# Side-chain substitutions in a minibinder against a tail protein

Target, tail protein: MSNETDNVITLETPIKRGEQLINSVTLMKPNAGTLRGLSLASVANADVDALIKVLPRITSPSLTEQEVGALDLVDMVALAGKVVGFLSPASAQ

Starting minibinder: SDKEVAKFFLRVFALLRKNGLLEIFEKFIKNFAKKYNRGSKLEELMKDIEEIIKALKESDISEETKQEILEELYKLLMVLRKMEKEENQ

Computed backbone of the complex, before any changes:
């Protein structure tokens, strides 16, 4: 069982959706279907274009590609760190 | 561009994490990201990158790892220099 609190990222800059704010996102561990059409190497290397495509698939609430592309750098780094961590042999088991 | 900055900065982050160096450089990483998001002067951001380059060159990590990380840091620095030049024109 994954530790859900370890996978929650509080955004330093909340994402605005009209009148609503997204203050945090939960990242789900990707599986083979999640990575369909994406280069595993690109995602593991924190490639920005790859992250823009993968993060909508594994965030709750699900972010759009435009929202991911507009993230502040500090928030993008936090999300990238979790994604890379899921794919790291040393951490992921 | 902002996308290019994110690209090379994230590559540096991933390389630091892969090589077990993230704890040593965490303060640098967080500080740069915060300054960038707040719109700090590009000259100040480039100075921070130059400081991490100096620290990395003086470290006793392997030359192969050092050069791999330095390559991405120099790319980030070049992007920032290009952006600064474009702002002054």

All structures and binding outcomes described here are computed predictions, with no affinity measurements behind them.

## Binder helix 2 and the start of helix 1

With A33→W and Y36→Q, both in binder helix 2, the first variant was predicted to grip the target worse than the starting design. Neither sequence could be placed on the target with confidence, so contacts offered no explanation. The starting design remained the parent sequence, the best design so far and the basis for the next variant.

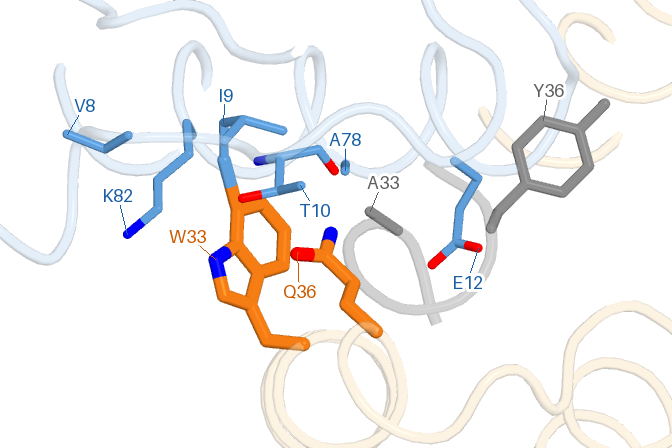
A33→W and Y36→Q, with the old binder laid onto the new pose, old side chains in gray, new ones in orange, and target residues including E12, A78 and K82 in blue. These views use one predicted model apiece and draw its polar contacts as dashes; some don't hold up in repeat predictions, and the text doesn't count them.

Where E4→L was made, near the start of helix 1, predicted affinity climbed. The binder now adopted a defined pose, although L4 itself had no lasting contact with the target. Any benefit of replacing the charge with a helix-favoring hydrocarbon was therefore probably indirect. The substitution entered the parent sequence.

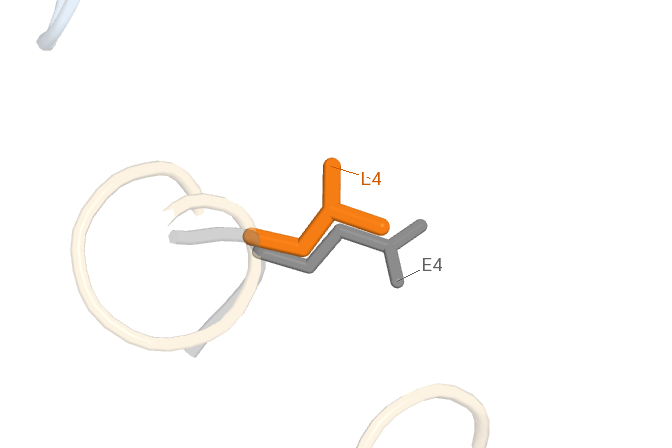
E4→L, with no target residue near enough to be drawn.

As for A33→V, the binder ended up binding far worse in the model. A33 had rested against target L73 and V74, whereas the valine variant had no reliable pose. A branched side chain may have been too bulky for so close an approach, and valine also suits helices less well. Alanine was retained.

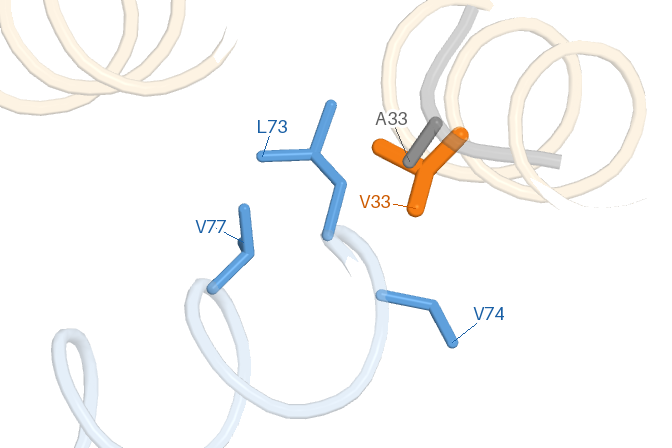
A33→V beside target L73, V74 and V77.

## Binder helix 4

The binder bearing M78→A was predicted to stick to the target about as well as the parent sequence. Neither side chain at this helix 4 position touched the target consistently, and the loss of packing between binder K7 and target V48 carried no evident cost. The substitution was not carried forward.

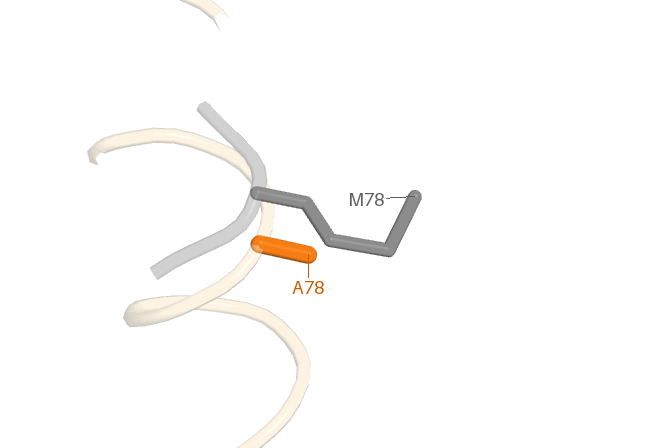
M78→A, with no target residue within drawing range.

## The surfaces around target D72 and D49

The pairing of F32→M and N37→F in helix 2 greatly impaired predicted binding. F32 had packed against target L73, while N37 had lain against target D72 and L73 and hydrogen-bonded to the L73 backbone. The variant could not be placed reliably and was discarded. Phenylalanine cannot form that bond, but this pairing could not separate the two effects.

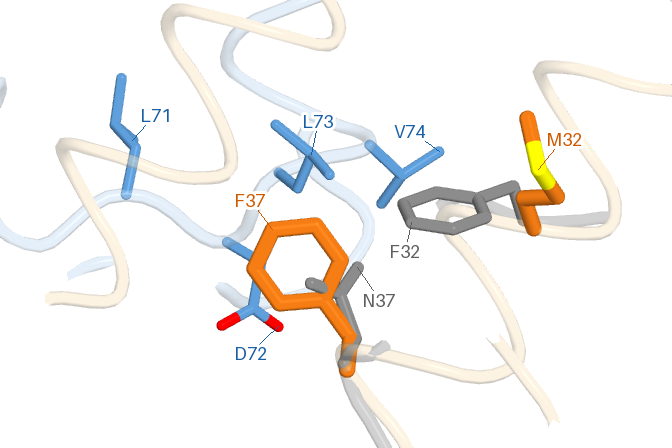
F32→M and N37→F near target D72, L73 and V74, with the variant laid onto the earlier design's pose.

With N37→H alone, the binder was expected to grip the target worse. The asparagine's contacts with target D72 and L73 gave way to an uncertain pose. Histidine can form hydrogen bonds, so polarity alone seemed insufficient where a target loop ran into a helix. The parent sequence was unchanged.

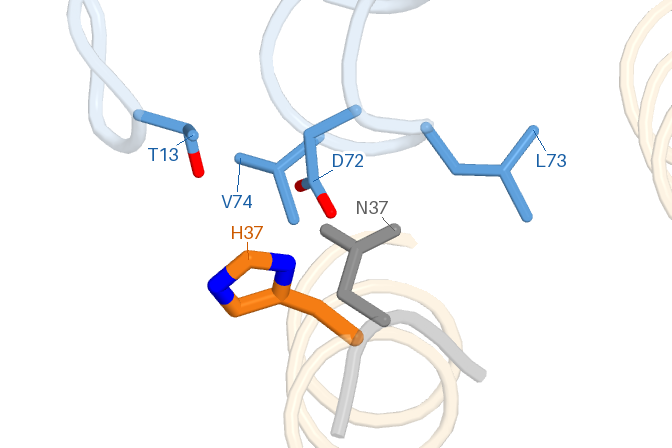
N37→H near target T13, D72, L73 and V74.

Where N37→W was made, computed affinity fell steeply, and again no dependable pose emerged. The large indole probably could not sit where the small amide had reached the target's L73 backbone. This variant was also set aside.

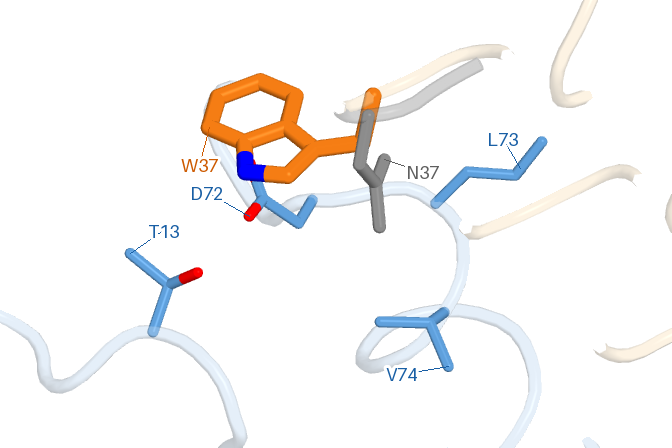
N37→W near target D72, L73 and V74, with the variant laid onto the earlier design's pose.

As for K3→Y in helix 1, the binder ended up with far better predicted binding. K3 had formed a salt bridge with target D49; Y3 hydrogen-bonded to that aspartate and packed against both it and target V48. Tyrosine plausibly suited this mixed patch by covering nonpolar surface while still offering a polar partner. Y3 joined L4 in the parent sequence.

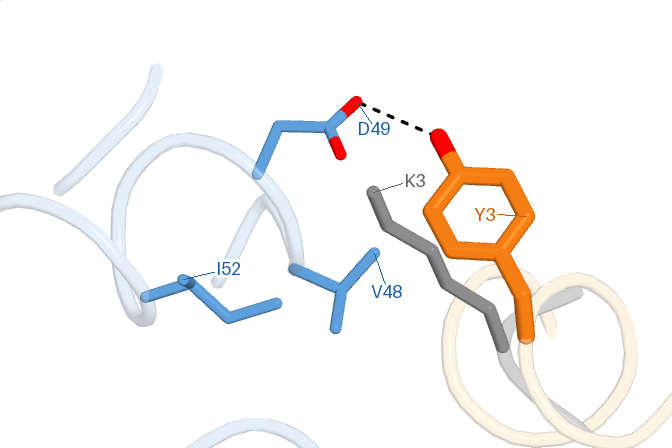
K3→Y beside target V48, D49 and I52.

The binder bearing N37→Y was predicted to stick far worse than this new parent sequence. The packing on target D72 and L73 and the backbone hydrogen bond gave way to an unresolved pose. Every ring tried here had now fared poorly, suggesting a need for a compact side chain, and N37 stayed.

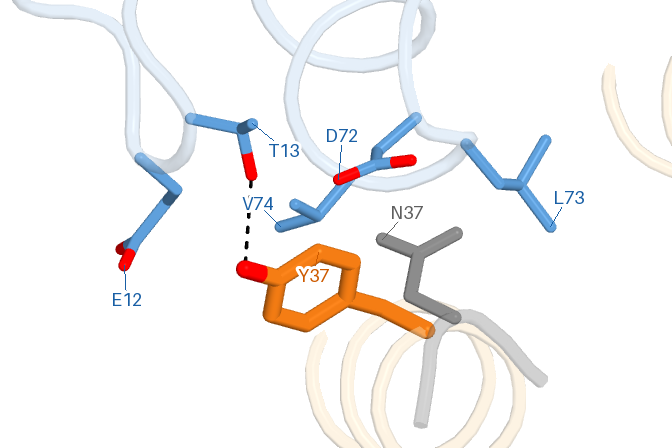
N37→Y near target E12, D72, L73 and V74.

## Binder helix 1 along the target's nonpolar face

The substitution F13→M sharply weakened modelled binding and was not kept. F13 had covered target V77, A80 and G81, whereas methionine reached only A80 and G81. Losing the contact with V77 was a plausible cause, perhaps compounded by methionine's flexibility.

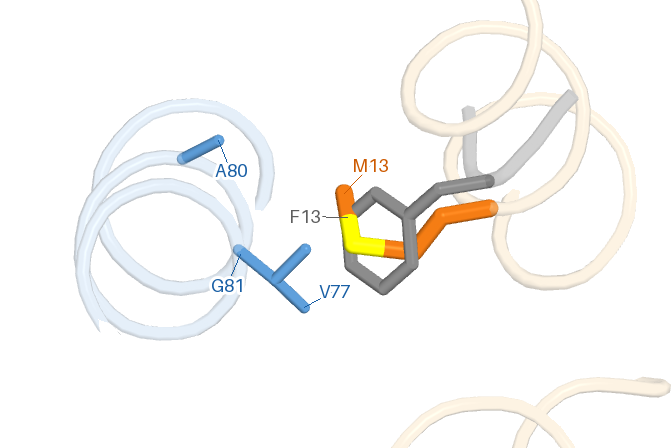
F13→M facing target V77, A80 and G81.

With A6→L and A14→S, the binder was predicted to grip the target worse. A6 had only grazed target V48 and L73, while L6 packed against both and against target M76. S14 kept alanine's packing on target N45 and added a hydrogen bond to its backbone. These richer contacts did not explain the decline, which could not be assigned to either substitution. Both alanines remained.

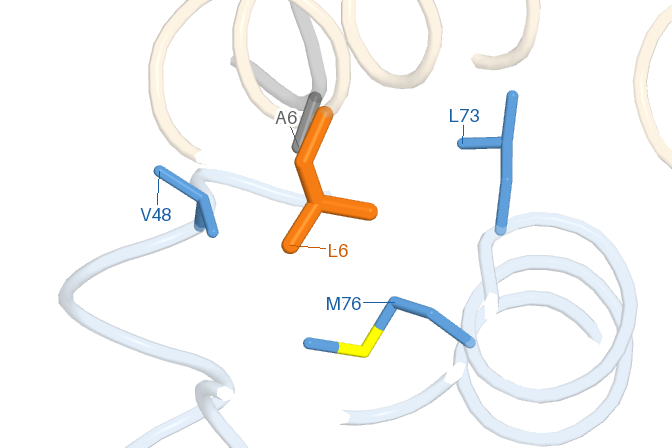
A6→L facing target V48, L73 and M76.

## Binder helix 2 beside target L73

Where F32→M was made on its own, predicted affinity slipped. Methionine did not maintain the phenylalanine's contact with target L73, and binder F13 lost its contact with target A80. The ring may thus have helped to position neighboring parts of the binder, and it was retained.

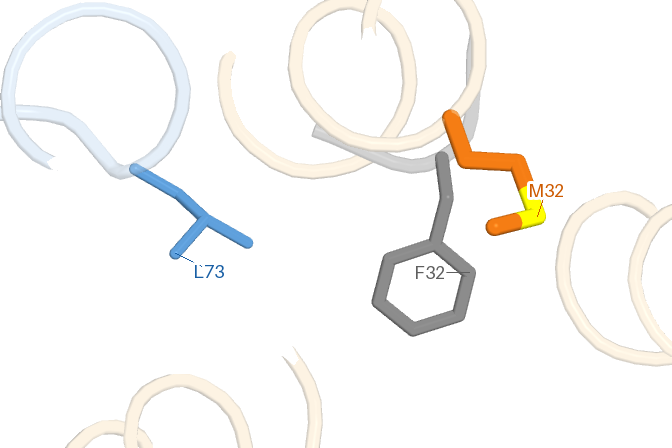
F32→M near target L73.

As for Y36→W, the binder ended up binding far worse in the prediction. Both rings packed against target L73, so the contacts left the size of the loss unexplained. A preference for tyrosine's particular shape or hydroxyl was possible, and the parent sequence kept Y36.

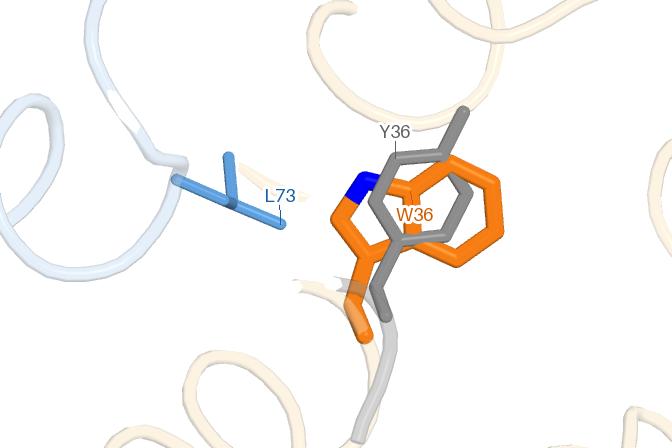
Y36→W beside target L73.

The binder bearing F32→Y was expected to stick far worse than the parent sequence. Tyrosine merely brushed target L73, against which phenylalanine had packed, and binder K7 lost contact with target V48. Together with the methionine result, this suggested that the site preferred a ring without a polar tip. F32 again stayed.

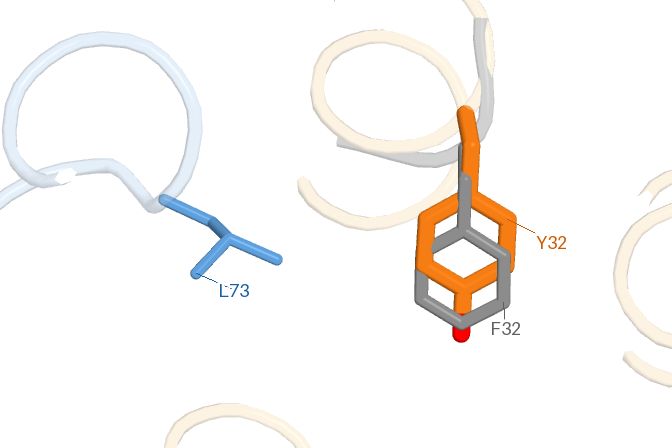
F32→Y near target L73.

## Binder helices 1 and 2 together

The combination of R17→V in helix 1 and N37→D in helix 2 improved predicted binding. V17 packed against target V84, as arginine had, but with a short nonpolar side chain. D37 preserved asparagine's packing on target D72 and L73 and hydrogen-bonded to the backbones of both L73 and V74, despite the nearby like charge of D72. A small carboxylate is well suited to accepting hydrogen bonds at the start of a helix, which may have offset the repulsion. Neither substitution was tested alone, and both entered the parent sequence.

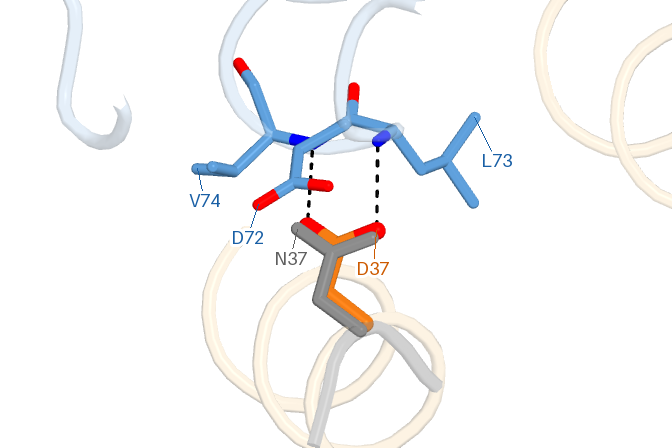
N37→D beside target D72, L73 and V74.

With F13→V in helix 1 and K30→F in helix 2, the binder was predicted to grip the target better. V13 gave up phenylalanine's contacts with target A80 and G81 but, unlike methionine, kept V77. K30 had made no persistent contact, whereas F30 packed against target V74, V77 and A78. Elsewhere, binder A14 and K18 reached target V84, and K18 also reached A44, while binder L10 left target V48 and binder F32 left target L73. The smaller valine and the new ring may together have reseated the helices, though their contributions could not be separated. Both were carried forward.

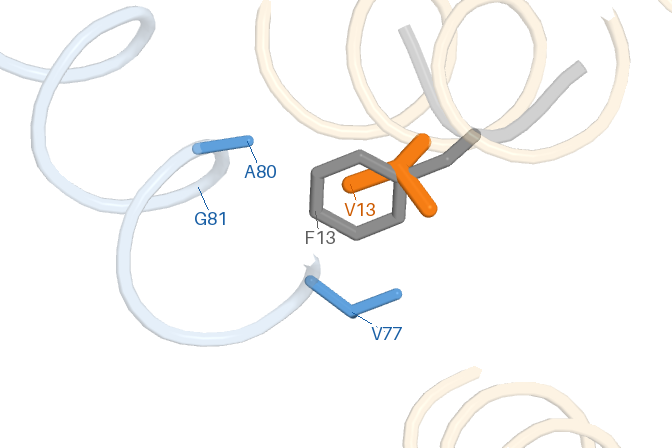
F13→V facing target V77, A80 and G81.

Where L10→Y in helix 1 and E23→S in helix 2 were made, computed affinity dropped sharply. L10 had packed against target M76 and V77, and Y10 additionally touched V48 and L73. Position 23 stayed clear of the target in both forms. A bulky ring with a hydroxyl may have fitted this nonpolar site badly, although an indirect effect of S23 could not be excluded. Neither was kept.

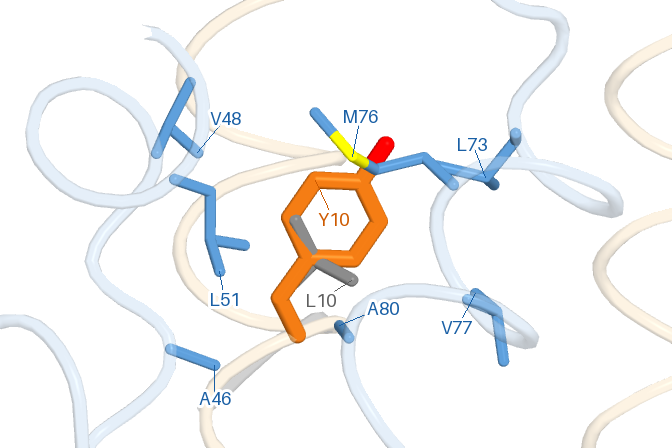
L10→Y among target residues including V48, L73, M76 and V77.

## The resulting interface

The best design overall carried K3→Y, E4→L, F13→V, R17→V, K30→F and N37→D. It had a confidently modelled interface and was predicted to bind far better than the starting design.

Final minibinder: SDYLVAKFFLRVVALLVKNGLLEIFEKFIFNFAKKYDRGSKLEELMKDIEEIIKALKESDISEETKQEILEELYKLLMVLRKMEKEENQ

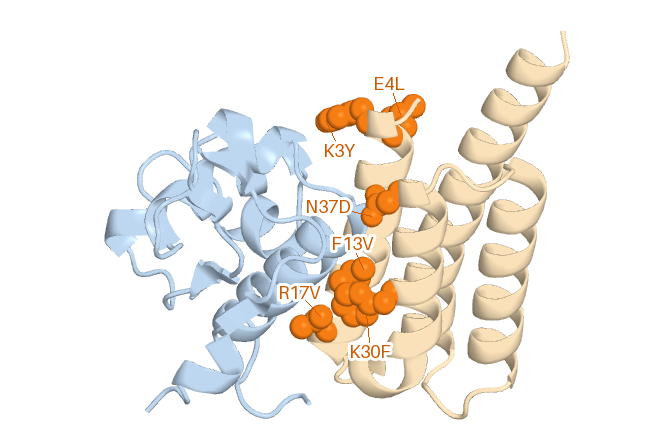
The final complex, with the target in pale blue, the binder in pale orange, and side chains that differ from the start as orange spheres.

The predictions favored nonpolar coverage of the target's helical stretch from L73 to V84. Binder F9, L10, V13 and F30 converged on target V77, A14 and V17 met target V84, and A33 and Y36 lay against target L73. Position 33 did best as alanine, 36 as tyrosine, and 32 as phenylalanine, although F32 no longer touched L73 in the final model. Valine at 13 was supported only alongside F30, and leucine at 4 helped without a steady contact.

Around this core, the models favored specific polar partners: a tyrosine at binder position 3 for target V48 and D49, and a compact hydrogen-bonding residue at 37 for the target backbone at L73 and V74. Binder K18 also hydrogen-bonded to target N45, and binder K34 formed a salt bridge with target E12, though neither position was varied. The predictions argued against rings at 37, added bulk at 33 or 36, methionine at 13, and methionine or tyrosine at 32. Larger residues at 6 and 10, each tested with a second substitution, gained contacts in variants that were nonetheless predicted to bind worse.